# Reshaping a minibinder against a helix-turn-helix regulator

The starting design was a helical minibinder of 92 residues, modelled against a helix-turn-helix transcriptional regulator from Burkholderiaceae, or possibly one domain of that protein. All structures and binding changes described here were predicted by computation, not observed in experiments.

Target sequence: MPEIANTAKSGTPDVDPIFLAHEVCQMLKIGKTTLYKLGKSKELQSFRVTARIRAWRLSAIQAYLASKEAQ

Starting binder sequence: SSEDEAIDKFAEALANHPNKVKKIQDIIEEAGKQTGNKEAAKDLKEVVEFVVKAFKGEALKKFAKRLVKALIKAQPAALEVVQKALDKIKNL

The two are predicted to dock like this:
């Protein structure tokens, strides 16, 4: 049970928003190919809500951005 | 549109009855059987399970709307399931 996958790292928020692929692409100014490559490299992990819907948690996006800032 | 109205009503009903998830999921399953859309009903049940676990109140309504709309875009048959289920869900 990965505790890090929750937003609890910043306290006890009621919400960890999710974003769909097109929204993540807009937020990060990247294409879908790059988005999926980031998932494959485990830099920006996604999860499936259903077999047909992939989503990204805000906490995962923030962790990715933090990792880029450290470079 | 009648699609957006159905999505809004479904999300609102779900947000107003978070303690009735099992009943709502049974209604969805029956709607899937009645419309011949069992796969779409299964996916909709998964969306419901996810949003009620992940969100509460207005956030639940917001993300239920977004996820149901995304499901219908990926699997249009899900709209028939939503519409059929609403007849019973709105009476909870």
């Amino acid at each position: 049970m990965p505790e890090i996958a929750n937003t609890a790292k910043s306290g006890t928020p009621d919400v960890d928003p999710i974003f769909l692929a097109h929204e993540v692409c807009q937020m990060l100014k990247i294409g879908k190919t790059t988005l999926y490559k980031l998932g494959k490299s485990k830099e920006l992990q996604s999860f499936r809500v259903t077999a047909r819907i992939r989503a990204w948690r805000l906490s995962a996006i923030q962790a990715y951005l933090a990792s880029k800032e450290a470079q | 549109s009648s699609e957006d109205e159905a999505i809004d009503k479904f999300a609102e009903a779900l947000a107003n009855h978070p303690n009735k998830v099992k009943k709502i999921q049974d209604i969805i399953e029956e709607a899937g059987k009645q419309t011949g859309n069992k796969e779409a009903a299964k996916d909709l049940k998964e969306v419901v399970e996810f949003v009620v676990k992940a969100f509460k109140g207005e956030a639940l309504k917001k993300f239920a709307k977004r996820l149901v709309k995304a499901l219908i875009k990926a699997q249009p048959a899900a709209l028939e399931v939503v519409q059929k289920a609403l007849d019973k869900i709105k009476n909870l």

The binder met the target through helices 3 and 4 and nearby loops. Its Phe50 lay against the target's strand residues Ile18, Phe47 and Val49, while its Leu67 covered Ile18 and Val49. Binder Phe55 reached target Val15 and Ile18, binder Phe63 reached target Pro17 and Ile18, and binder Leu71 rested on target Ile53.

Polar contacts bordered this hydrophobic patch. The target's loop residue Arg52 formed salt bridges with binder Glu39 and Asp43 and a hydrogen bond with binder Gln75. Asp43 also touched target Thr50, and binder Arg66 paired with target Glu23.

Each round mutated the binder and compared the result with the current lead, the best design up to that point.

## Round 1: Leu71Tyr

Introducing Leu71Tyr was predicted to lower binding sharply. Leucine, on helix 4, had rested against the target's Ile53, but the tyrosine variant could not be placed reliably on the target. A longer, rigid ring with a polar tip may have fitted this space poorly. The starting design remained the lead.

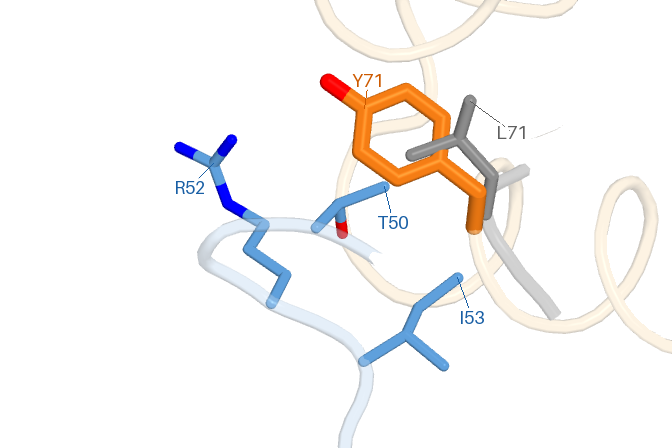
Leu71Tyr beside target Thr50, Arg52 and Ile53, with the old side chain in gray, the new one in orange and target residues in blue. Only one of the repeated predictions is pictured each time, with dashes for its possible hydrogen bonds; the discussion ignores those that don't recur across predictions.

## Round 2: Glu46Phe/Leu67Lys/Leu71Lys

Glu46Phe/Leu67Lys/Leu71Lys came back with far lower predicted affinity and was discarded. Glu46, on helix 3, had only grazed the target's Val49, Thr50 and Ala51, whereas the two leucines had covered its Ile18, Val49 and Ile53. No dependable arrangement emerged for the variant. Burying two lysine charges against hydrocarbon would be costly, although the new phenylalanine could also have contributed.

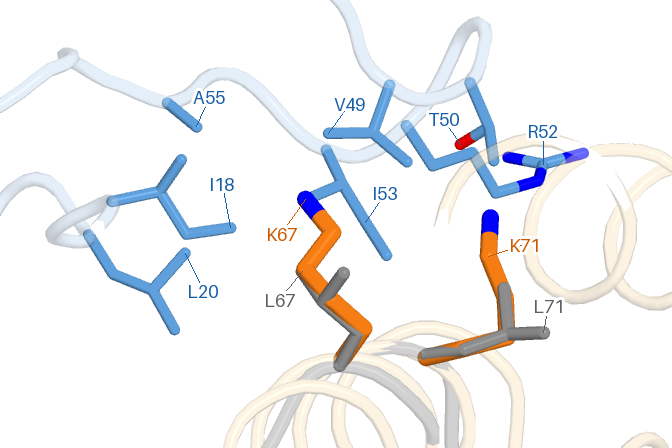
Leu67Lys and Leu71Lys, with the variant laid onto the earlier design's pose, near target Ile18, Leu20, Val49 and Ile53.

## Round 3: Glu46Trp/Leu71Tyr

Glu46Trp/Leu71Tyr was expected to weaken the complex greatly, and it was not kept. Large rings replaced a glutamate at the interface edge and the leucine beside target Ile53, leaving the binding geometry uncertain. Since Leu71Tyr had done similar damage alone, the result said little about tryptophan at position 46.

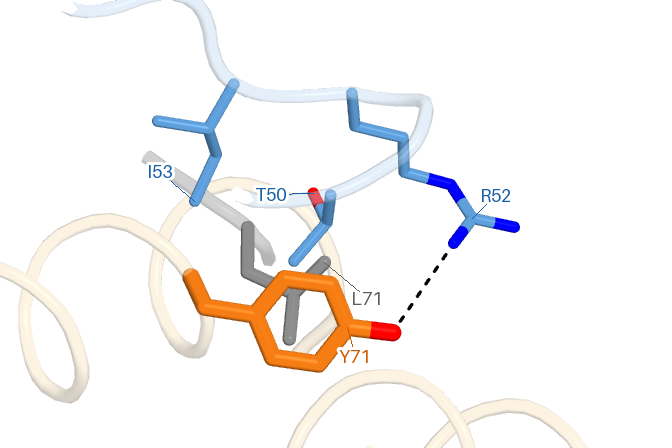
Leu71Tyr near target Thr50, Arg52 and Ile53.

## Round 4: Lys56Ser/Phe63Gly

What Lys56Ser/Phe63Gly produced was weaker predicted binding, so the lead stood. Loop residue Lys56 had had no stable partner, and serine merely brushed the target's Lys9 and Ser10. Glycine gave up the helix 4 ring that had covered target Pro17 and Ile18. The binder shifted, separating its Asp43 from target Thr50 and its Phe55 from target Val15 and Ile18. Losing the ring was the likelier cause, and glycine also tends to destabilize helices.

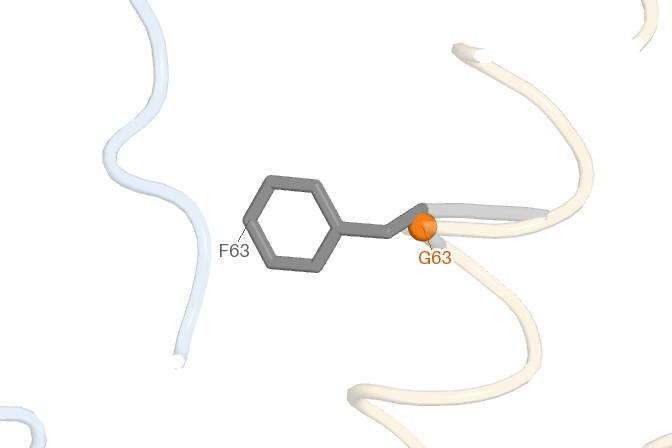
Phe63Gly, with the old binder laid onto the new pose and no target residue close enough to be drawn.

## Round 5: Ala54Lys/Phe63Val

Given Ala54Lys/Phe63Val, the model expected diminished binding, and the pair was dropped. Ala54, on helix 3, had made no lasting contact, but lysine brought a positive charge close to the target's Arg57. Valine at 63 kept target Ile18 but no longer reached Pro17, and binder Phe55 again lost target Val15 and Ile18. Charge repulsion and reduced hydrophobic coverage were both plausible causes.

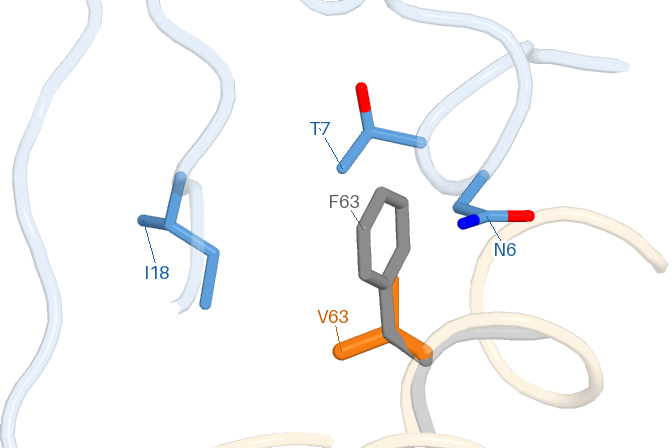
Phe63Val, with the old binder laid onto the new pose, near target Asn6, Thr7 and Ile18.

## Round 6: Phe63Glu/Gln75Lys

Introducing Phe63Glu/Gln75Lys was predicted to lower binding. The mutations removed the ring over the target's Pro17 and Ile18 and the loop glutamine that hydrogen-bonded to its Arg52. The variant's placement was uncertain, so new contacts could not be assigned. A carboxylate facing hydrocarbon and a lysine facing arginine would each be unfavorable. Neither was carried forward.

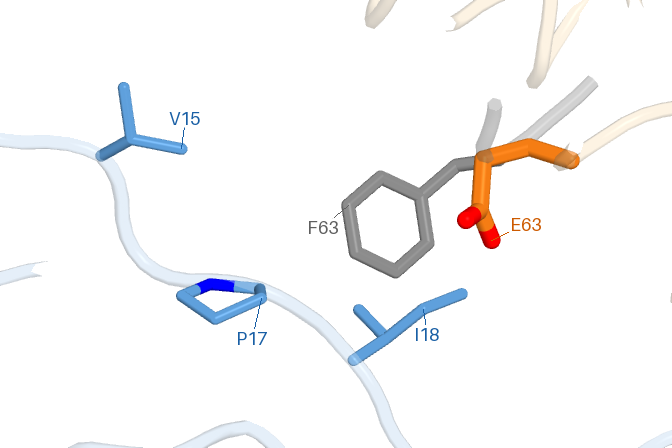
Phe63Glu near target Val15, Pro17 and Ile18.

## Round 7: Asp43Phe/Phe55Val

Asp43Phe/Phe55Val registered essentially no change in predicted affinity and did not replace the lead. On helix 3, Phe43 lay against the target's Ala51 and Arg52 in place of aspartate's salt bridge and Thr50 contact. Valine at 55 fell short of target Val15 and Ile18.

Elsewhere, binder Arg66 gained a hydrogen bond to the target's Ile18 backbone, while binder Phe63, Leu67 and Leu71 lost target Pro17, Val49 and Ile53, respectively. Gains may have offset losses, so neither mutation was shown to be harmless alone.

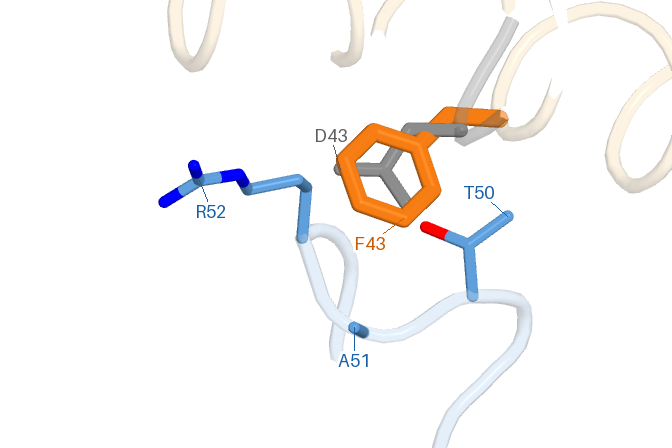
Asp43Phe near target Thr50, Ala51 and Arg52.

## Round 8: Val47Ile/Phe55Tyr

Val47Ile/Phe55Tyr was expected to strengthen the complex and became the current lead. Valine, on helix 3, had only skimmed the target's Val49, Thr50 and Ile53, whereas the larger isoleucine settled against Thr50. Tyr55 kept the contact with target Val15 and added hydrogen bonds to the backbone of Asp16 and Ile18.

Exposed backbone offers polar partners even beside hydrophobic side chains, which probably suited a ring carrying a hydroxyl. The two mutations were not separated, however. The gain came even though binder Leu71 lost touch with target Ile53.

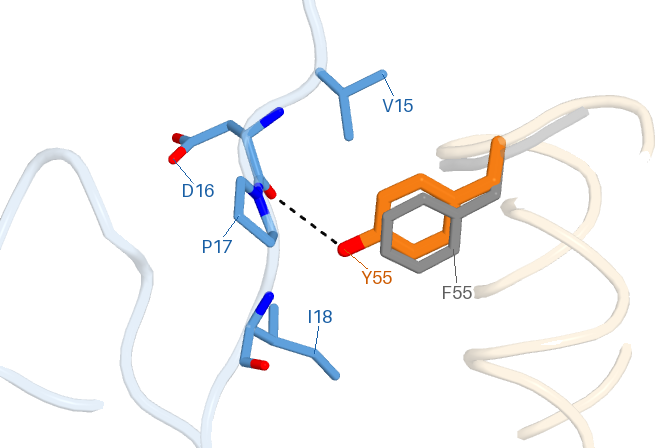
Phe55Tyr beside target Val15, Asp16, Pro17 and Ile18.

## Round 9: Tyr55Asn/Phe63Arg

What Tyr55Asn/Phe63Arg produced was much weaker predicted binding, and it was set aside. Asparagine can form hydrogen bonds, but it retained neither tyrosine's bonds to the target backbone nor its contact with Val15, presumably for lack of reach. Arg63 still touched target Ile18 but lost Pro17. Both rings covering this stretch of the target had been removed at once.

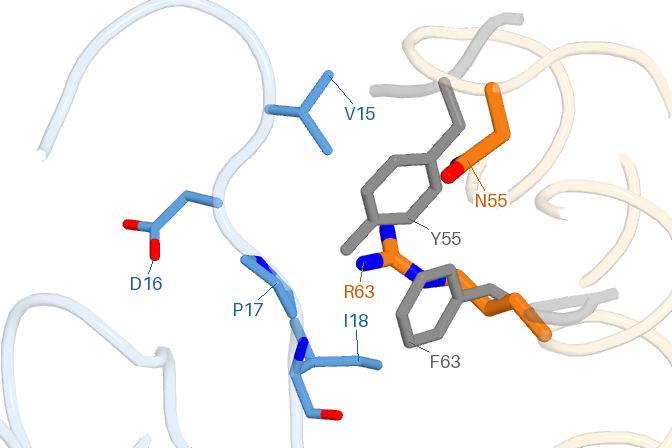
Phe63Arg and Tyr55Asn near target Val15, Asp16, Pro17 and Ile18.

## Round 10: Ser2Ile/Asn19Asp/Glu46Asp

Given Ser2Ile/Asn19Asp/Glu46Asp, the model expected roughly unaltered binding. Position 2, on helix 1, and position 19, in a loop, made no persistent target contact before or after. Asp46 sat against the target's Thr50, where glutamate had made only glancing contact, but this brought no evident benefit. The lead was unchanged.

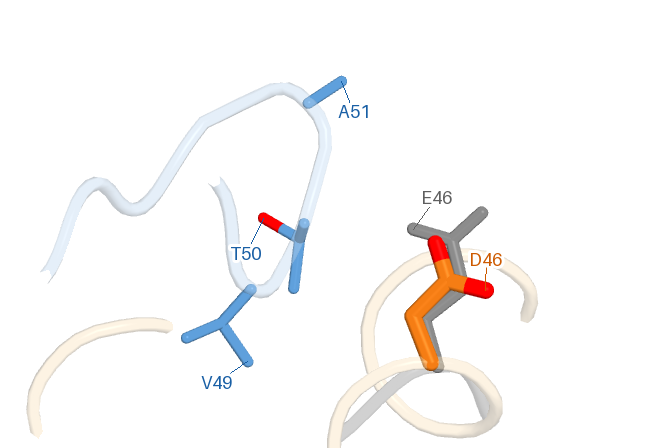
Glu46Asp near target Val49, Thr50 and Ala51.

## Round 11: Arg66Pro

Introducing Arg66Pro was predicted to raise binding, and it was carried forward. In the current lead, this helix 4 arginine had formed a salt bridge with the target's Glu23 and a hydrogen bond to its Ile18 backbone. Proline surrendered both and only brushed target Leu20.

The contacts did not explain the gain. Proline usually disrupts helices, so a local change in backbone shape was conceivable but unproven.

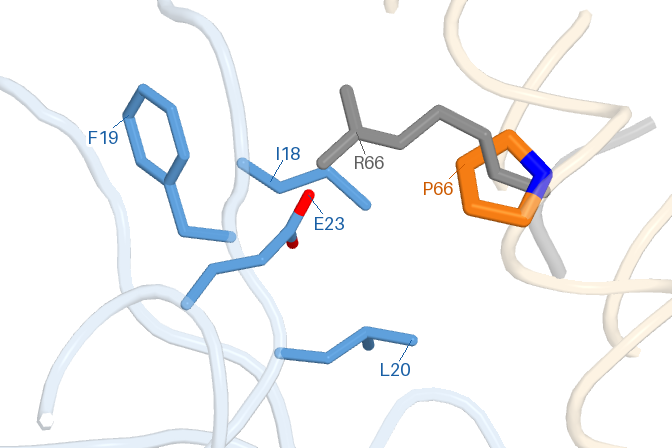
Arg66Pro near target Ile18, Phe19, Leu20 and Glu23.

## Round 12: Glu39Asp/Glu46Asp/Gln75Glu

Glu39Asp/Glu46Asp/Gln75Glu left predicted affinity about level and was not adopted. Shortening Glu39 on helix 3 broke its salt bridge with the target's Arg52, while Glu75 added one to the contact glutamine had already made. Asp46 again met target Thr50. The arginine had exchanged one acidic partner for another, which may explain the balance.

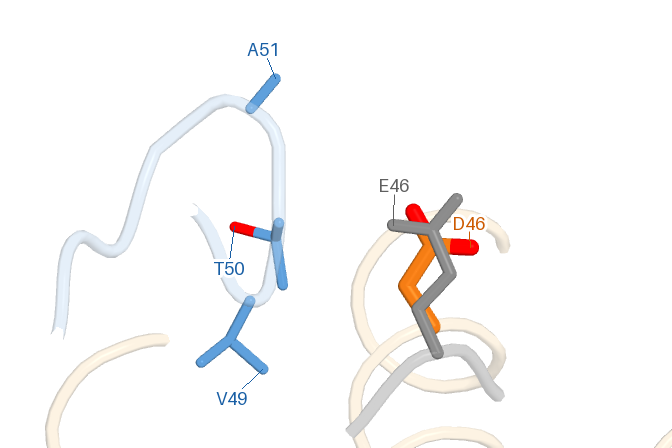
Glu46Asp beside target Val49, Thr50 and Ala51.

## Round 13: Glu46Asp

Glu46Asp alone was expected to leave the complex essentially unchanged. The shorter acid again turned a light touch on the target's Val49, Thr50 and Ala51 into firmer contact with Thr50. Tested in isolation, it indicated that this position accepted either acid. The lead kept glutamate.

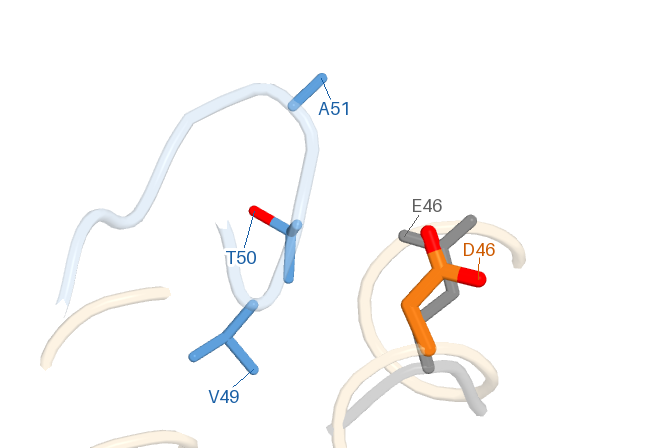
Glu46Asp with target Val49, Thr50 and Ala51.

## Round 14: Phe50Tyr

What Phe50Tyr produced was far weaker predicted binding, so phenylalanine stayed. The helix 3 ring still lay against the target's Ile18, Phe47 and Val49, and tyrosine even added a hydrogen bond to its Arg57. Contacts alone therefore did not account for the loss. Possibly the hydroxyl crowded the site, or cost more to strip of water than the bond repaid. The same substitution had been part of a gain at position 55, in different surroundings.

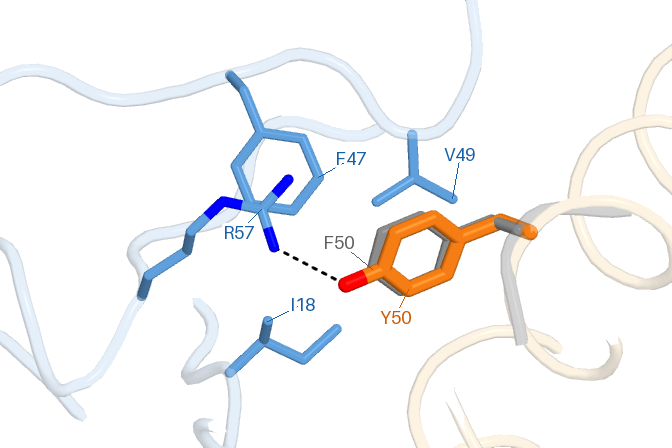
Phe50Tyr among target Ile18, Phe47, Val49 and Arg57.

## Round 15: Glu5Asp/Ile47Val/Val51Ala

Given Glu5Asp/Ile47Val/Val51Ala, the model expected greatly diminished binding, and the lead was retained. Ile47 had rested on the target's Thr50, while Glu5 on helix 1 and Val51 on helix 3 had made no regular target contact. The variant found no trustworthy docking position. Because valine at 47 had been compatible with the starting complex, trimming Val51 may have disturbed the binder's internal packing, though this was not isolated.

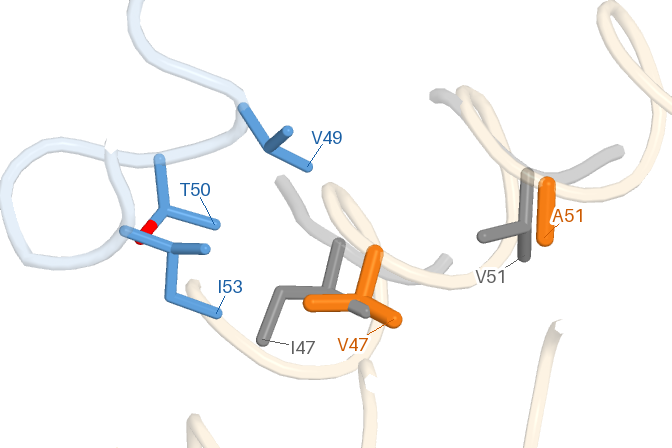
Ile47Val and Val51Ala near target Val49, Thr50 and Ile53.

## Round 16: Glu46Ser/Tyr55Arg/Leu67Tyr

Introducing Glu46Ser/Tyr55Arg/Leu67Tyr was predicted to lower binding severely, and the variant was dropped. The binder adopted a different orientation. Ser46 lost glutamate's faint contacts, and Arg55 lost tyrosine's hold on the target's Val15 and nearby backbone. Tyr67 kept target Ile18, traded Val49 for Phe47 and hydrogen-bonded to Arg57. As in round 14, a new bond to Arg57 accompanied a large predicted loss, although here any of three mutations could have been responsible.

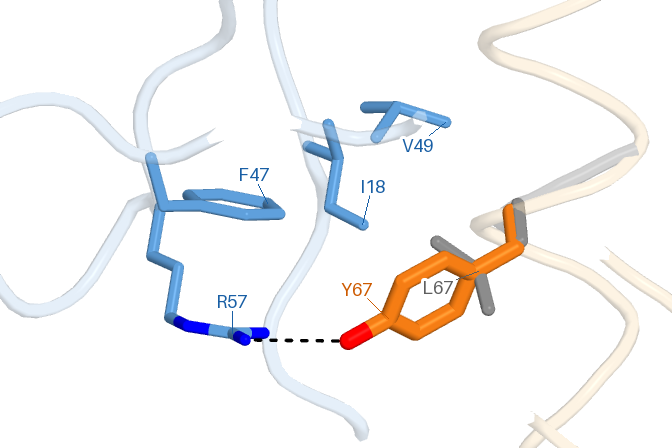
Leu67Tyr, with the old binder laid onto the new pose, near target Ile18, Phe47, Val49 and Arg57.

## Round 17: Asp8Glu/Ala70Glu/Ala74Leu

Asp8Glu/Ala70Glu/Ala74Leu came back with higher predicted affinity and became the current lead. Position 8, on helix 1, had no steady target partner in either form. On helix 4, Glu70 kept alanine's contact with the target's Ile53 and extended to Leu20. Leu74 lay against target Arg52, which alanine had scarcely reached. Both glutamate and arginine have hydrocarbon stems, so the longer side chains probably enlarged the contact surface, although no single mutation could be credited.

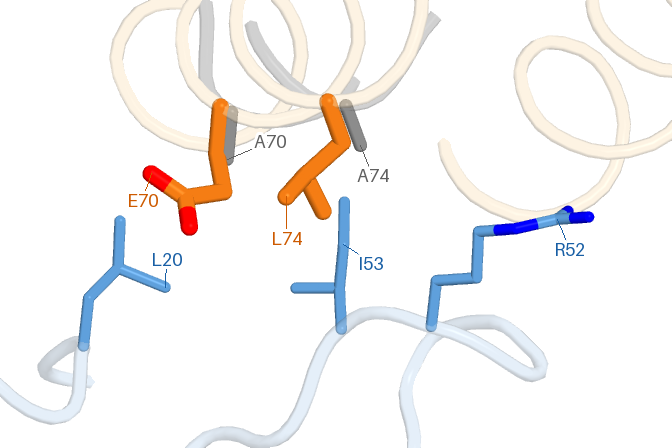
Ala70Glu and Ala74Leu near target Leu20, Arg52 and Ile53.

## The resulting design

The best design overall carried Asp8Glu/Val47Ile/Phe55Tyr/Arg66Pro/Ala70Glu/Ala74Leu. Its interface was modelled with confidence, and its predicted binding was far better than that of the starting design.

Final binder sequence: SSEDEAIEKFAEALANHPNKVKKIQDIIEEAGKQTGNKEAAKDLKEIVEFVVKAYKGEALKKFAKPLVKELIKLQPAALEVVQKALDKIKNL

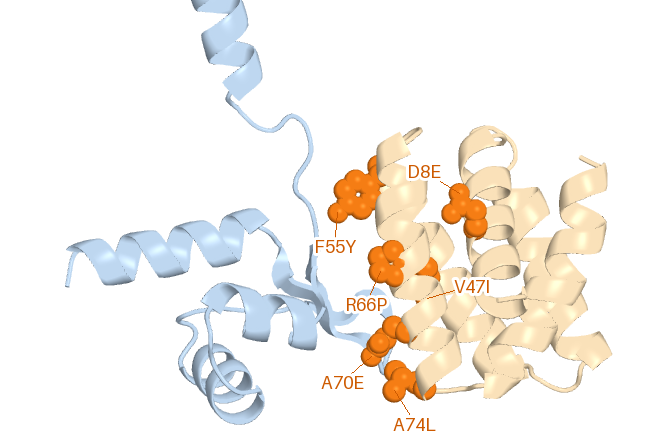
The whole final complex, with the target in pale blue, the binder in pale orange and side chains that differ from the start as orange spheres.

## What this target wants from a binder

The predictions favored a hydrophobic center over the target's Pro17, Ile18, Phe47 and Val49, supplied by binder Phe50, Phe63 and Leu67. Tyrosine at 50 was strongly disfavored by itself. Every variant that replaced Phe63 or Leu67 also fared worse, although each carried other mutations.

Around that center, the predictions favored side chains with enough reach: binder Tyr55 for the target's Val15 and neighboring backbone, Ile47 for its Thr50, and Glu70 for its Leu20 and Ile53. The target's Arg52 was served by acids at binder positions 39 and 43, with Leu74 and Gln75 alongside, and some exchange among its partners was tolerated. Binder position 46 accepted either acid, and proline was preferred to arginine at 66 for reasons that remained unclear.

The predictions argued against tyrosine at binder position 71 and, less directly, against charges in the hydrophobic center, lysine near either target arginine, and trimming binder Ile47 and Val51 together. An added hydrogen bond or closer contact did not by itself ensure better predicted binding.